The target is the HTH LytTR-type domain of the heme-containing CO-sensing transcriptional regulator RcoM 1 from Paraburkholderia xenovorans.

Target sequence: IPVYRKNRVILLDLKDIVRFQGDGHYTTIVTRDDRYLSNLSLADLELRLDSSIYLRVHRSHIVSLQYAVELVKLDESVNLVMDDAEQTQVPVSRSRTAQLKELLGV

Starting antibody Fv, with its heavy (HC) and light (LC) chains each numbered sequentially: VH: QVQLQQWGAGLLKPSETLSLTCAVYGGSISSDHWSWIRQPPGKGLEWIGEIFKSGITVYNPSLKSRVTMSVDTSKNQFSLKVSSVTAADTAVYFCARLWDEETASSVWGKGTTVTVSS VL: QSVLTQPPSASGTPGQRVSISCSGSSSNIGVGDVWWYQQLPGTAPKLLIFENNNRPSGVPDRFSGSKSGTSASLAISGLRSEDEADYYCAATSGLVIELVFGTGTKVTVL

Modelled complex:
Amino acid sequence: IPVYRKNRVILLDLKDIVRFQGDGHYTTIVTRDDRYLSNLSLADLELRLDSSIYLRVHRSHIVSLQYAVELVKLDESVNLVMDDAEQTQVPVSRSRTAQLKELLGV
Amino acid sequence: QVQLQQWGAGLLKPSETLSLTCAVYGGSISSDHWSWIRQPPGKGLEWIGEIFKSGITVYNPSLKSRVTMSVDTSKNQFSLKVSSVTAADTAVYFCARLWDEETASSVWGKGTTVTVSS
Amino acid sequence: QSVLTQPPSASGTPGQRVSISCSGSSSNIGVGDVWWYQQLPGTAPKLLIFENNNRPSGVPDRFSGSKSGTSASLAISGLRSEDEADYYCAATSGLVIELVFGTGTKVTVL
């Protein structure tokens, strides 16, 4: 996956990617160590990525199931804790909660 | 709902530094992306730069040597400085969230008219 | 040097269909999505079309977008006097982190 950082084009290994987040007209790609920008949209990425490994859990988020740490139940919603440096809580849309739980075995 | 309010000095002399501030209401500045855009009189839109959610800041290459954008998280504000202004920097300057996938929308400030005297 | 070229003007009478082209390159429109912004006289722009052909809530369905190859198009069907405005396409560059606005099209309702 080509990404941009400080006048460089970097080819990231998909296995290193924790999550993708919409960020204006770009997509932020988060690894455990760093963050990168891509001009591929979340819609484009969803079509290219293996849906058994990467799931679009929210309009603005795609996550790697391999880096999922914990489901956090809120009143009427669910957040997913990711194994990035900040242990980011990613919102999960109601329409995607059932699929996420099935893929995680919960 | 996010709203933007912007301000700054509107009349400058050549060689001065333009300084504009944009306050964010109804959202957190550190959890989103923010842009500055300018529009010279009678001309089109020119993107100046953007602060991404990732923390990365990127500037229009043609302006990069003179432009600095910054964030003040304690005030929930972001700002633009353009050094060494000339008459060519006369424009309406907008702060904006140009595209937000979560809300499927954009949010713009009302604009600040900046005139650089000859 | 990324440039998105639009015709400087377009016009029509009420009820007509007006199309605005946005010509780019393989390094921007060819690899990414297109957004359109409408700027009414004396106001800030607003988002009109996102990701090539989608409308935000509140944008009438007489506005439509399309993309093919390295070009995009905005169409306004059933033209109304309130559609008199400047229209800008926008796209990201795949080579350098840069958002590029098109040159702009003034739509006049005759």

All structures and outcomes described here were predicted by computation, not measured.

The first variant, LC T92V+S93E in CDR-L3, gave a large predicted gain and became the current lead. LC Val92 kept the threonine's contacts with target His25 and Tyr26 and added Asn39, to which its backbone hydrogen-bonded. LC Glu93 gave up a backbone bond to target Tyr26 and only grazed Asn39. Valine may suit these ring neighbours better, but the pose also shifted, and neither replacement can be credited alone.

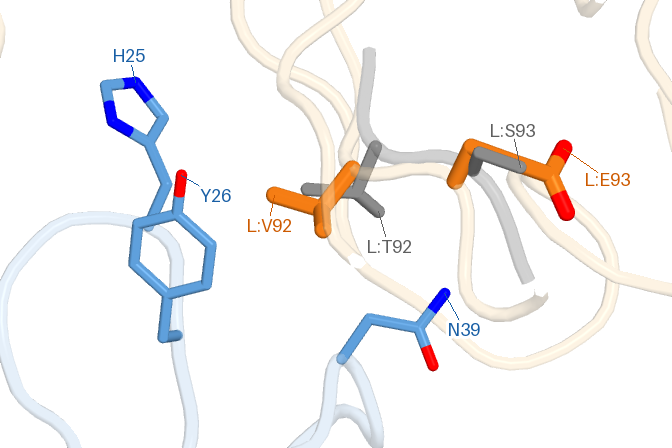
LC T92V+S93E, with old side chains in gray, new ones in orange, and target His25, Tyr26 and Asn39 in blue. In every panel, a dashed line is a polar contact in that particular model; the text goes by what most predictions agree on, which may be fewer bonds.

With LC L95Y+I97Y in CDR-L3, computed binding went down. Both tyrosines kept the earlier packing partners and also reached target Arg5. Elsewhere, hydrogen bonds to target His25, Tyr26 and Ser60 disappeared, suggesting that the rings were accommodated at the expense of existing interactions.

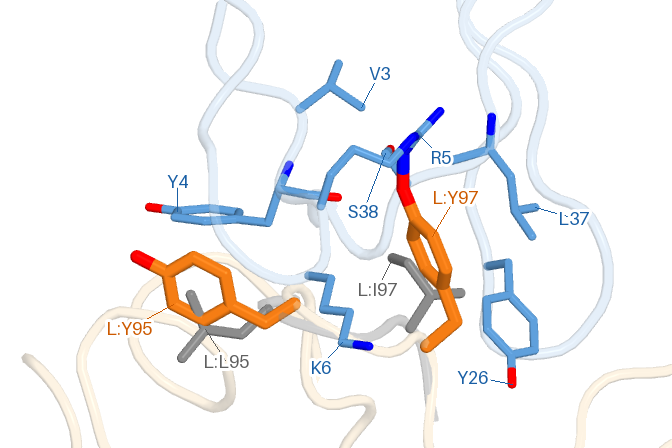
LC L95Y+I97Y with target Tyr4, Arg5, Tyr26 and Leu37.

Combining HC L98T+W99L in CDR-H3 with LC S27Y in CDR-L1 left predicted binding about the same, and the variant was not kept. HC Thr98 exchanged packing against target His25 for a hydrogen bond, while HC Leu99 still covered target Gly24. LC Tyr27 retained a bond to target Asn39 that needed only its backbone.

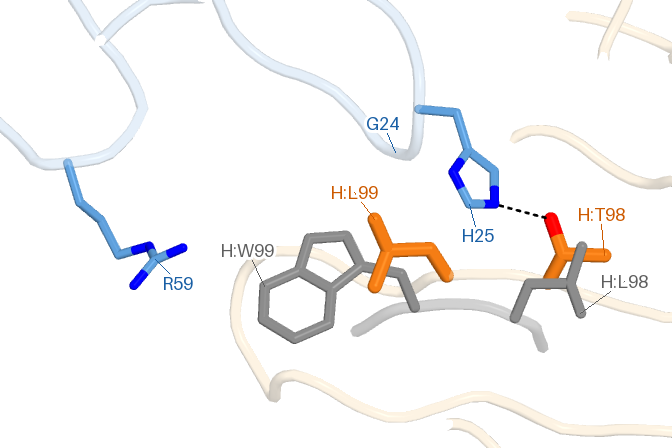
HC L98T+W99L with target Gly24, His25 and Arg59.

HC W99H in CDR-H3 with LC V31Y in CDR-L1 was expected to be a weaker binder. HC His99 stayed against target Gly24, but LC Tyr31 lost the valine's backbone pairing with target Ser41. The bonds from LC Ser27 to target Asn39 and LC Asp33 to target Ser41 went too, so the larger ring may have displaced CDR-L1.

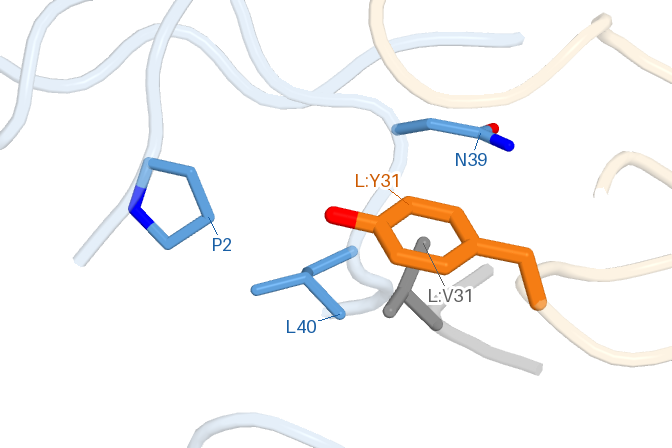
LC V31Y with target Pro2, Asn39 and Leu40.

Computed binding held steady with HC E101Q in CDR-H3 and LC L95M in CDR-L3, and the current lead stood. HC Gln101 traded a salt bridge with target Arg59 for a backbone hydrogen bond, while LC Met95 stayed on target Tyr4 and added a backbone bond to Lys6. The salt bridge appeared dispensable in this combination.

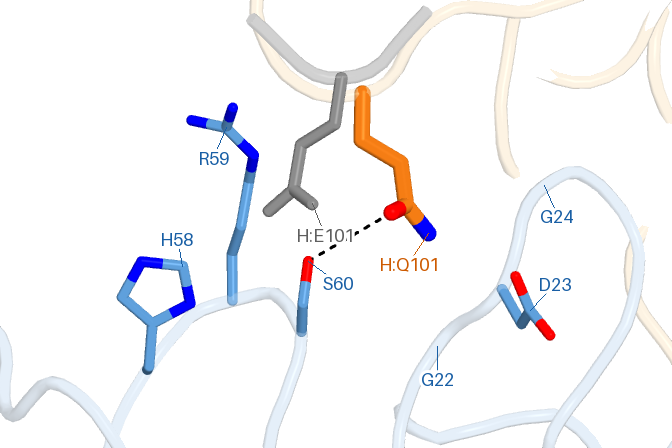
HC E101Q with target Asp23, Arg59 and Ser60.

HC V58L+W99Y+E101D, spanning CDR-H2 and CDR-H3, was predicted to stabilize the complex and was carried forward. HC Leu58 reached target Tyr26, whereas the shorter valine had made no lasting contact. HC Tyr99 remained against target Gly24, and HC Asp101 lost the glutamate's links to target Arg59 and Ser60, apart from a slight touch on the arginine. The added hydrophobic contact is a plausible cause, though it was not tested alone.

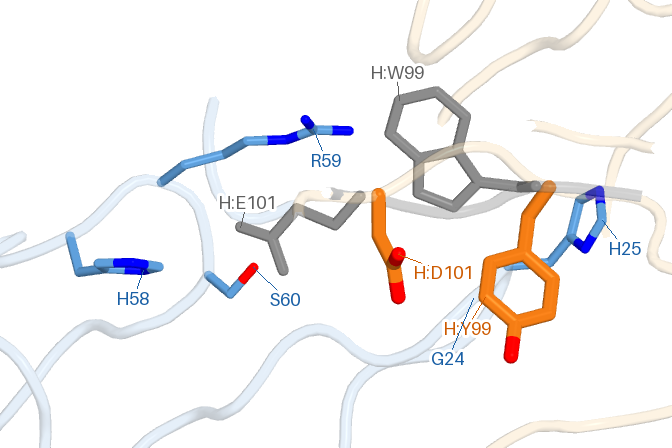
HC W99Y+E101D with target Gly24, His25, Arg59 and Ser60.

The single replacement HC F52L in CDR-H2 brought a predicted gain and joined the current lead. Leucine lay against target Tyr26 and Leu37 as phenylalanine had, and HC His33 now also met target Tyr26. The smaller side chain probably let its neighbours settle more closely around that ring.

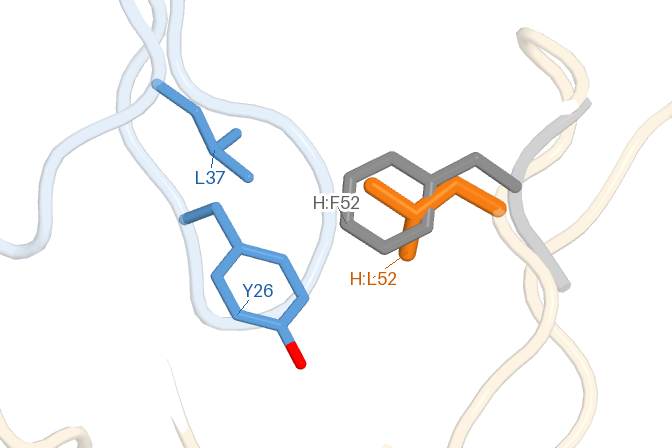
HC F52L with target Tyr26 and Leu37.

HC K53R in CDR-H2 with LC E93K in CDR-L3 made no clear difference to predicted binding and was set aside. Arginine preserved the salt bridge to target Asp23. LC residue 93 only brushed target Asn39 with either charge, which may explain why the reversal was tolerated.

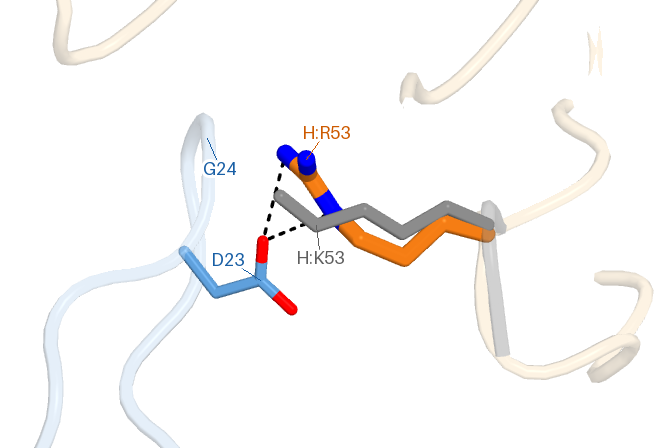
HC K53R with target Asp23 and Gly24.

The single replacement LC E51Y in CDR-L2 produced a predicted loss. Tyrosine rested against target Arg59 but could not reproduce the glutamate's salt bridge. An acid appears to suit this position better than an aromatic ring.

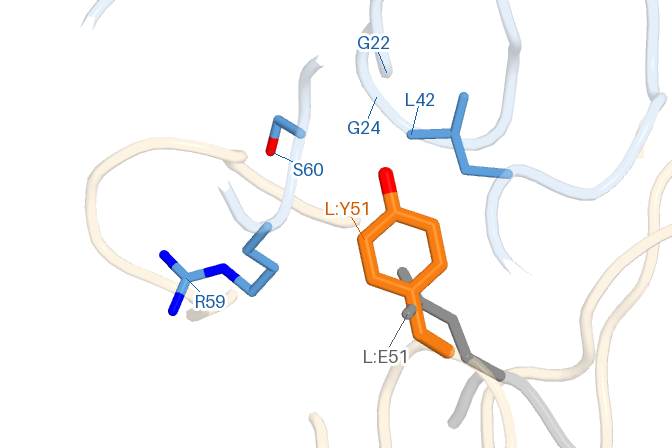
LC E51Y with target Leu42, Arg59 and Ser60.

LC V96I+I97L in CDR-L3 was expected to bind about as well as the current lead and was not adopted. LC residue 96 lost a marginal contact with target Tyr4. LC Leu97 let go of target Tyr4 and Tyr26 but held Leu37 and Ser38, which apparently sufficed.

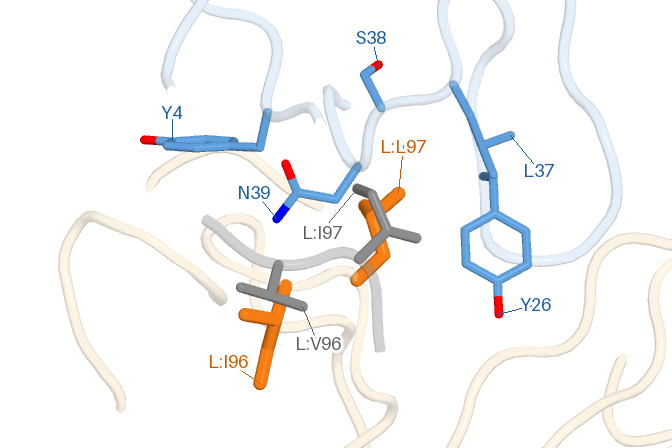
LC V96I+I97L with target Tyr4, Tyr26, Leu37 and Ser38.

LC V31L+L95V, in CDR-L1 and CDR-L3, was neutral in the predictions and was not retained. LC Val95 sat more fully against target Tyr4. Unlike the earlier tyrosine, LC Leu31 preserved the backbone pairing with target Ser41 as well as the Leu40 contact. The salt bridge from LC Glu51 to target Arg59 vanished without net cost, so its loss may not wholly explain the LC E51Y result.

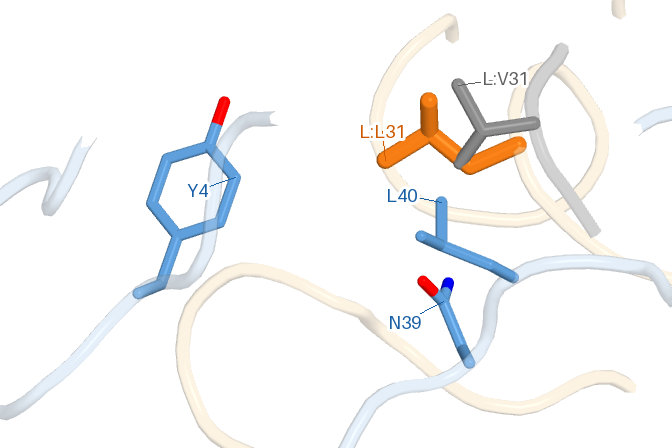
LC V31L with target Tyr4, Asn39 and Leu40.

With LC G94Q+I97K in CDR-L3, computed binding fell sharply. LC Gln94 gained a hydrogen bond to target Tyr4, and LC Lys97 made new ones to target Tyr26, Leu37 and Asn39. However, the isoleucine's packing against target Tyr26 and Ser38 was lost, as were bonds from HC His33 to target Asp23 and HC Glu50 to target Tyr26. A charge in a hydrophobic patch, the loss of a flexible glycine, or both could be responsible.

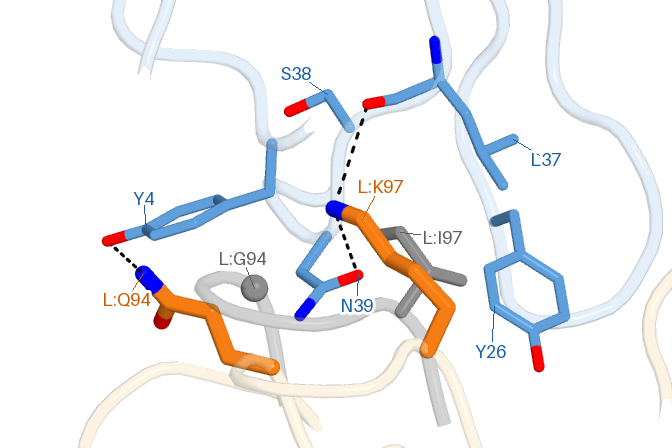
LC G94Q+I97K with target Tyr4, Tyr26, Leu37 and Asn39.

HC D101Y in CDR-H3 with the framework replacement LC F50Q was predicted to destabilize the complex slightly. Tyrosine removed a negative charge near target Asp23 and spread onto Gly22, Arg59 and Ser60, but forfeited a hydrogen bond to the Gly24 backbone. LC residue 50 remained at the fringe of target Arg59. These contacts offer no clear cause.

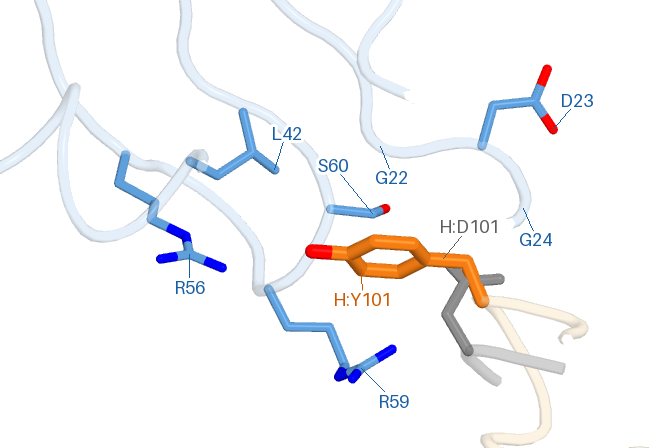
HC D101Y with target Gly22, Asp23, Gly24, Arg59 and Ser60.

HC Y99F+D101E in CDR-H3 gave neither a predicted gain nor a loss, leaving the current lead in place. HC Phe99 covered target Gly24 and His25 without the hydroxyl. HC Glu101 kept the bonds to target Gly24 and Arg59 and added others to Asp23 and Ser60, with no net benefit.

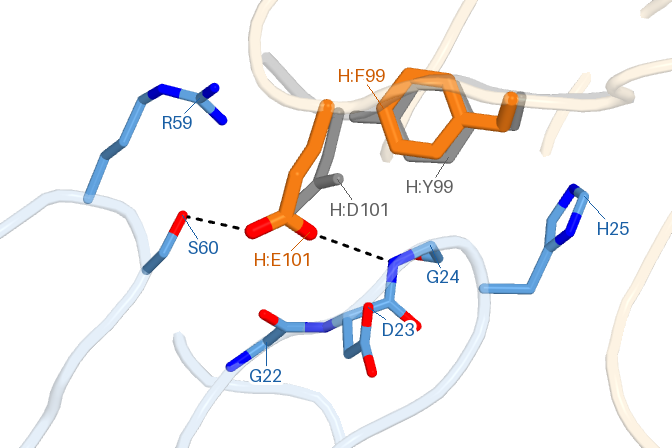
HC Y99F+D101E with target Asp23, Gly24, His25, Arg59 and Ser60.

After HC H33N in CDR-H1, computed binding was essentially unchanged, and histidine stayed. Asparagine lost the ring's packing against target Asp23 and Tyr26 but still hydrogen-bonded to Asp23, which may be this position's main job.

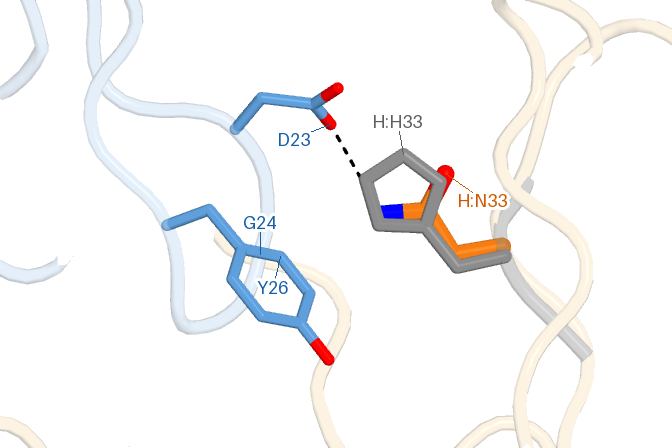
HC H33N with target Asp23, Gly24 and Tyr26.

LC D33L+E51W+L99T, one replacement in each LC CDR, was expected to be a much weaker binder. LC Leu33 lost the hydrogen bond to target Ser41, and LC Trp51 lost the salt bridge to target Arg59. LC Thr99 hydrogen-bonded to target His25 where leucine had provided nonpolar contact. Polarity was probably mismatched at one or more of these sites, but their shares cannot be separated.

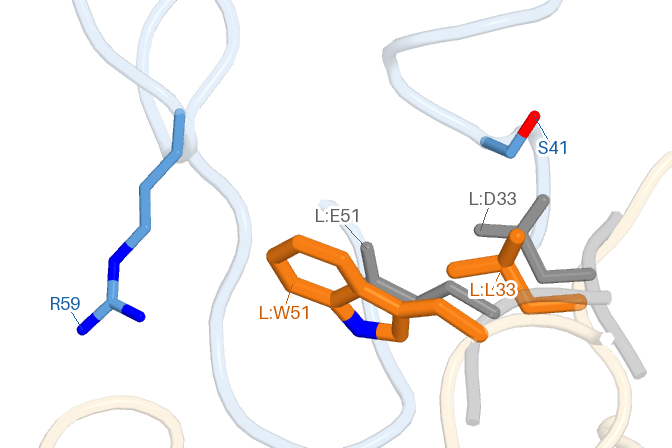
LC D33L+E51W with target Ser41 and Arg59.

HC D101E in CDR-H3 with LC G32S+I97P, in CDR-L1 and CDR-L3, left predicted binding level and was not taken forward. HC Glu101 reproduced the aspartate's contacts, and LC Ser32 stayed peripheral. LC Pro97 still met target Tyr4, Tyr26 and Leu37, consistent with a preference for a compact nonpolar side chain there.

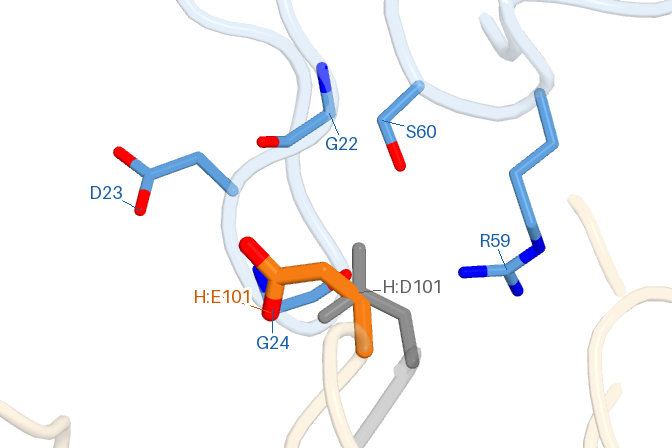
HC D101E with target Asp23, Gly24 and Arg59.

HC L58W in CDR-H2 with LC V92Y in CDR-L3 caused a large predicted loss. The complex could not be modelled reliably, so the new contacts are unknown. Both replaced residues had touched target Tyr26, and large rings may have overcrowded the space around it.

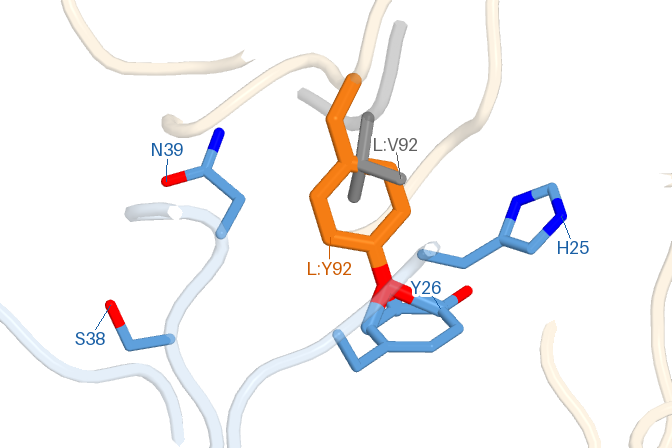
LC V92Y with target His25, Tyr26, Ser38 and Asn39.

HC H33N+D101P, in CDR-H1 and CDR-H3, roughly matched the current lead in computed binding and did not replace it. HC Asn33 again held target Asp23. HC Pro101 simply leaned on target Gly24, and its lost hydrogen bonds may have been offset by removing the repulsion with Asp23.

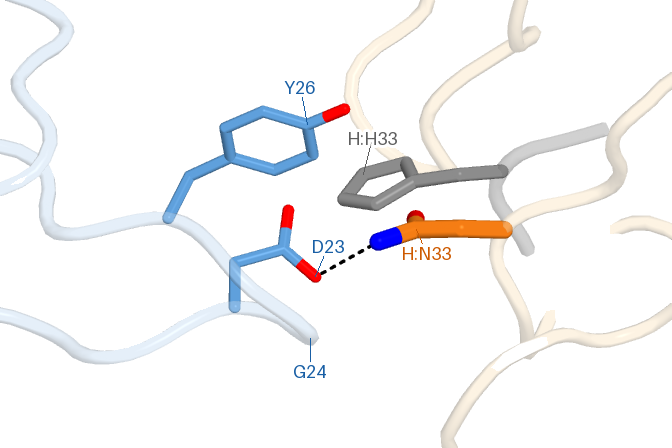
HC H33N with target Asp23, Gly24 and Tyr26.

The best design overall combined HC F52L+V58L+W99Y+E101D with LC T92V+S93E. It had a confidently modelled interface and was expected to be a far stronger binder than the start.

Final sequence: VH: QVQLQQWGAGLLKPSETLSLTCAVYGGSISSDHWSWIRQPPGKGLEWIGEILKSGITLYNPSLKSRVTMSVDTSKNQFSLKVSSVTAADTAVYFCARLYDDETASSVWGKGTTVTVSS VL: QSVLTQPPSASGTPGQRVSISCSGSSSNIGVGDVWWYQQLPGTAPKLLIFENNNRPSGVPDRFSGSKSGTSASLAISGLRSEDEADYYCAAVEGLVIELVFGTGTKVTVL

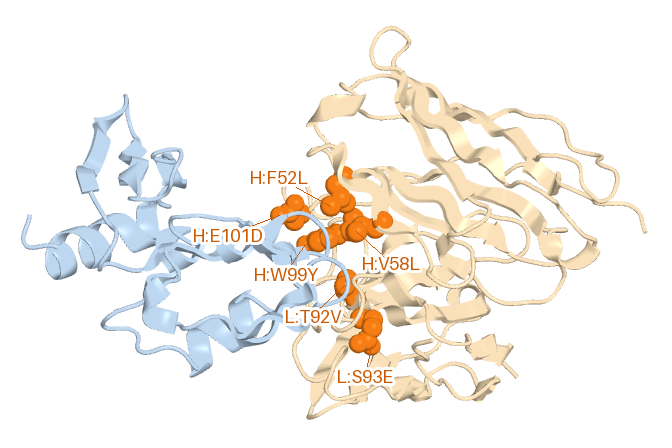
The final complex, with the target in pale blue, the binder in pale orange and side chains that differ from the start as orange spheres.

Against this target, the predictions favor moderately sized aliphatic side chains around its His25, Tyr26 and Leu37, supplied by HC Leu52, HC Leu58, LC Val92, LC Ile97 and LC Leu99. Polar partners complete that core, with HC Glu50 bonding to target Tyr26 and LC Tyr37 to target His25. Target Asp23 is well served by a hydrogen-bonding residue at HC 33 and a positive one at HC 53. The predictions also favor keeping an acid at LC 51 for target Arg59, and an aliphatic residue at LC 31 together with LC Asp33 along target Leu40 and Ser41. HC 99, HC 101 and LC 93 allow more latitude.

The changes to avoid, mostly judged in combination, are large aromatic rings at HC 58 or LC 31, 51, 92 and 97, a positive charge at LC 97, and hydrophobic replacements for the acids at LC 33 and 51. New contacts did not by themselves bring a predicted gain, particularly when established hydrogen bonds were lost to make them.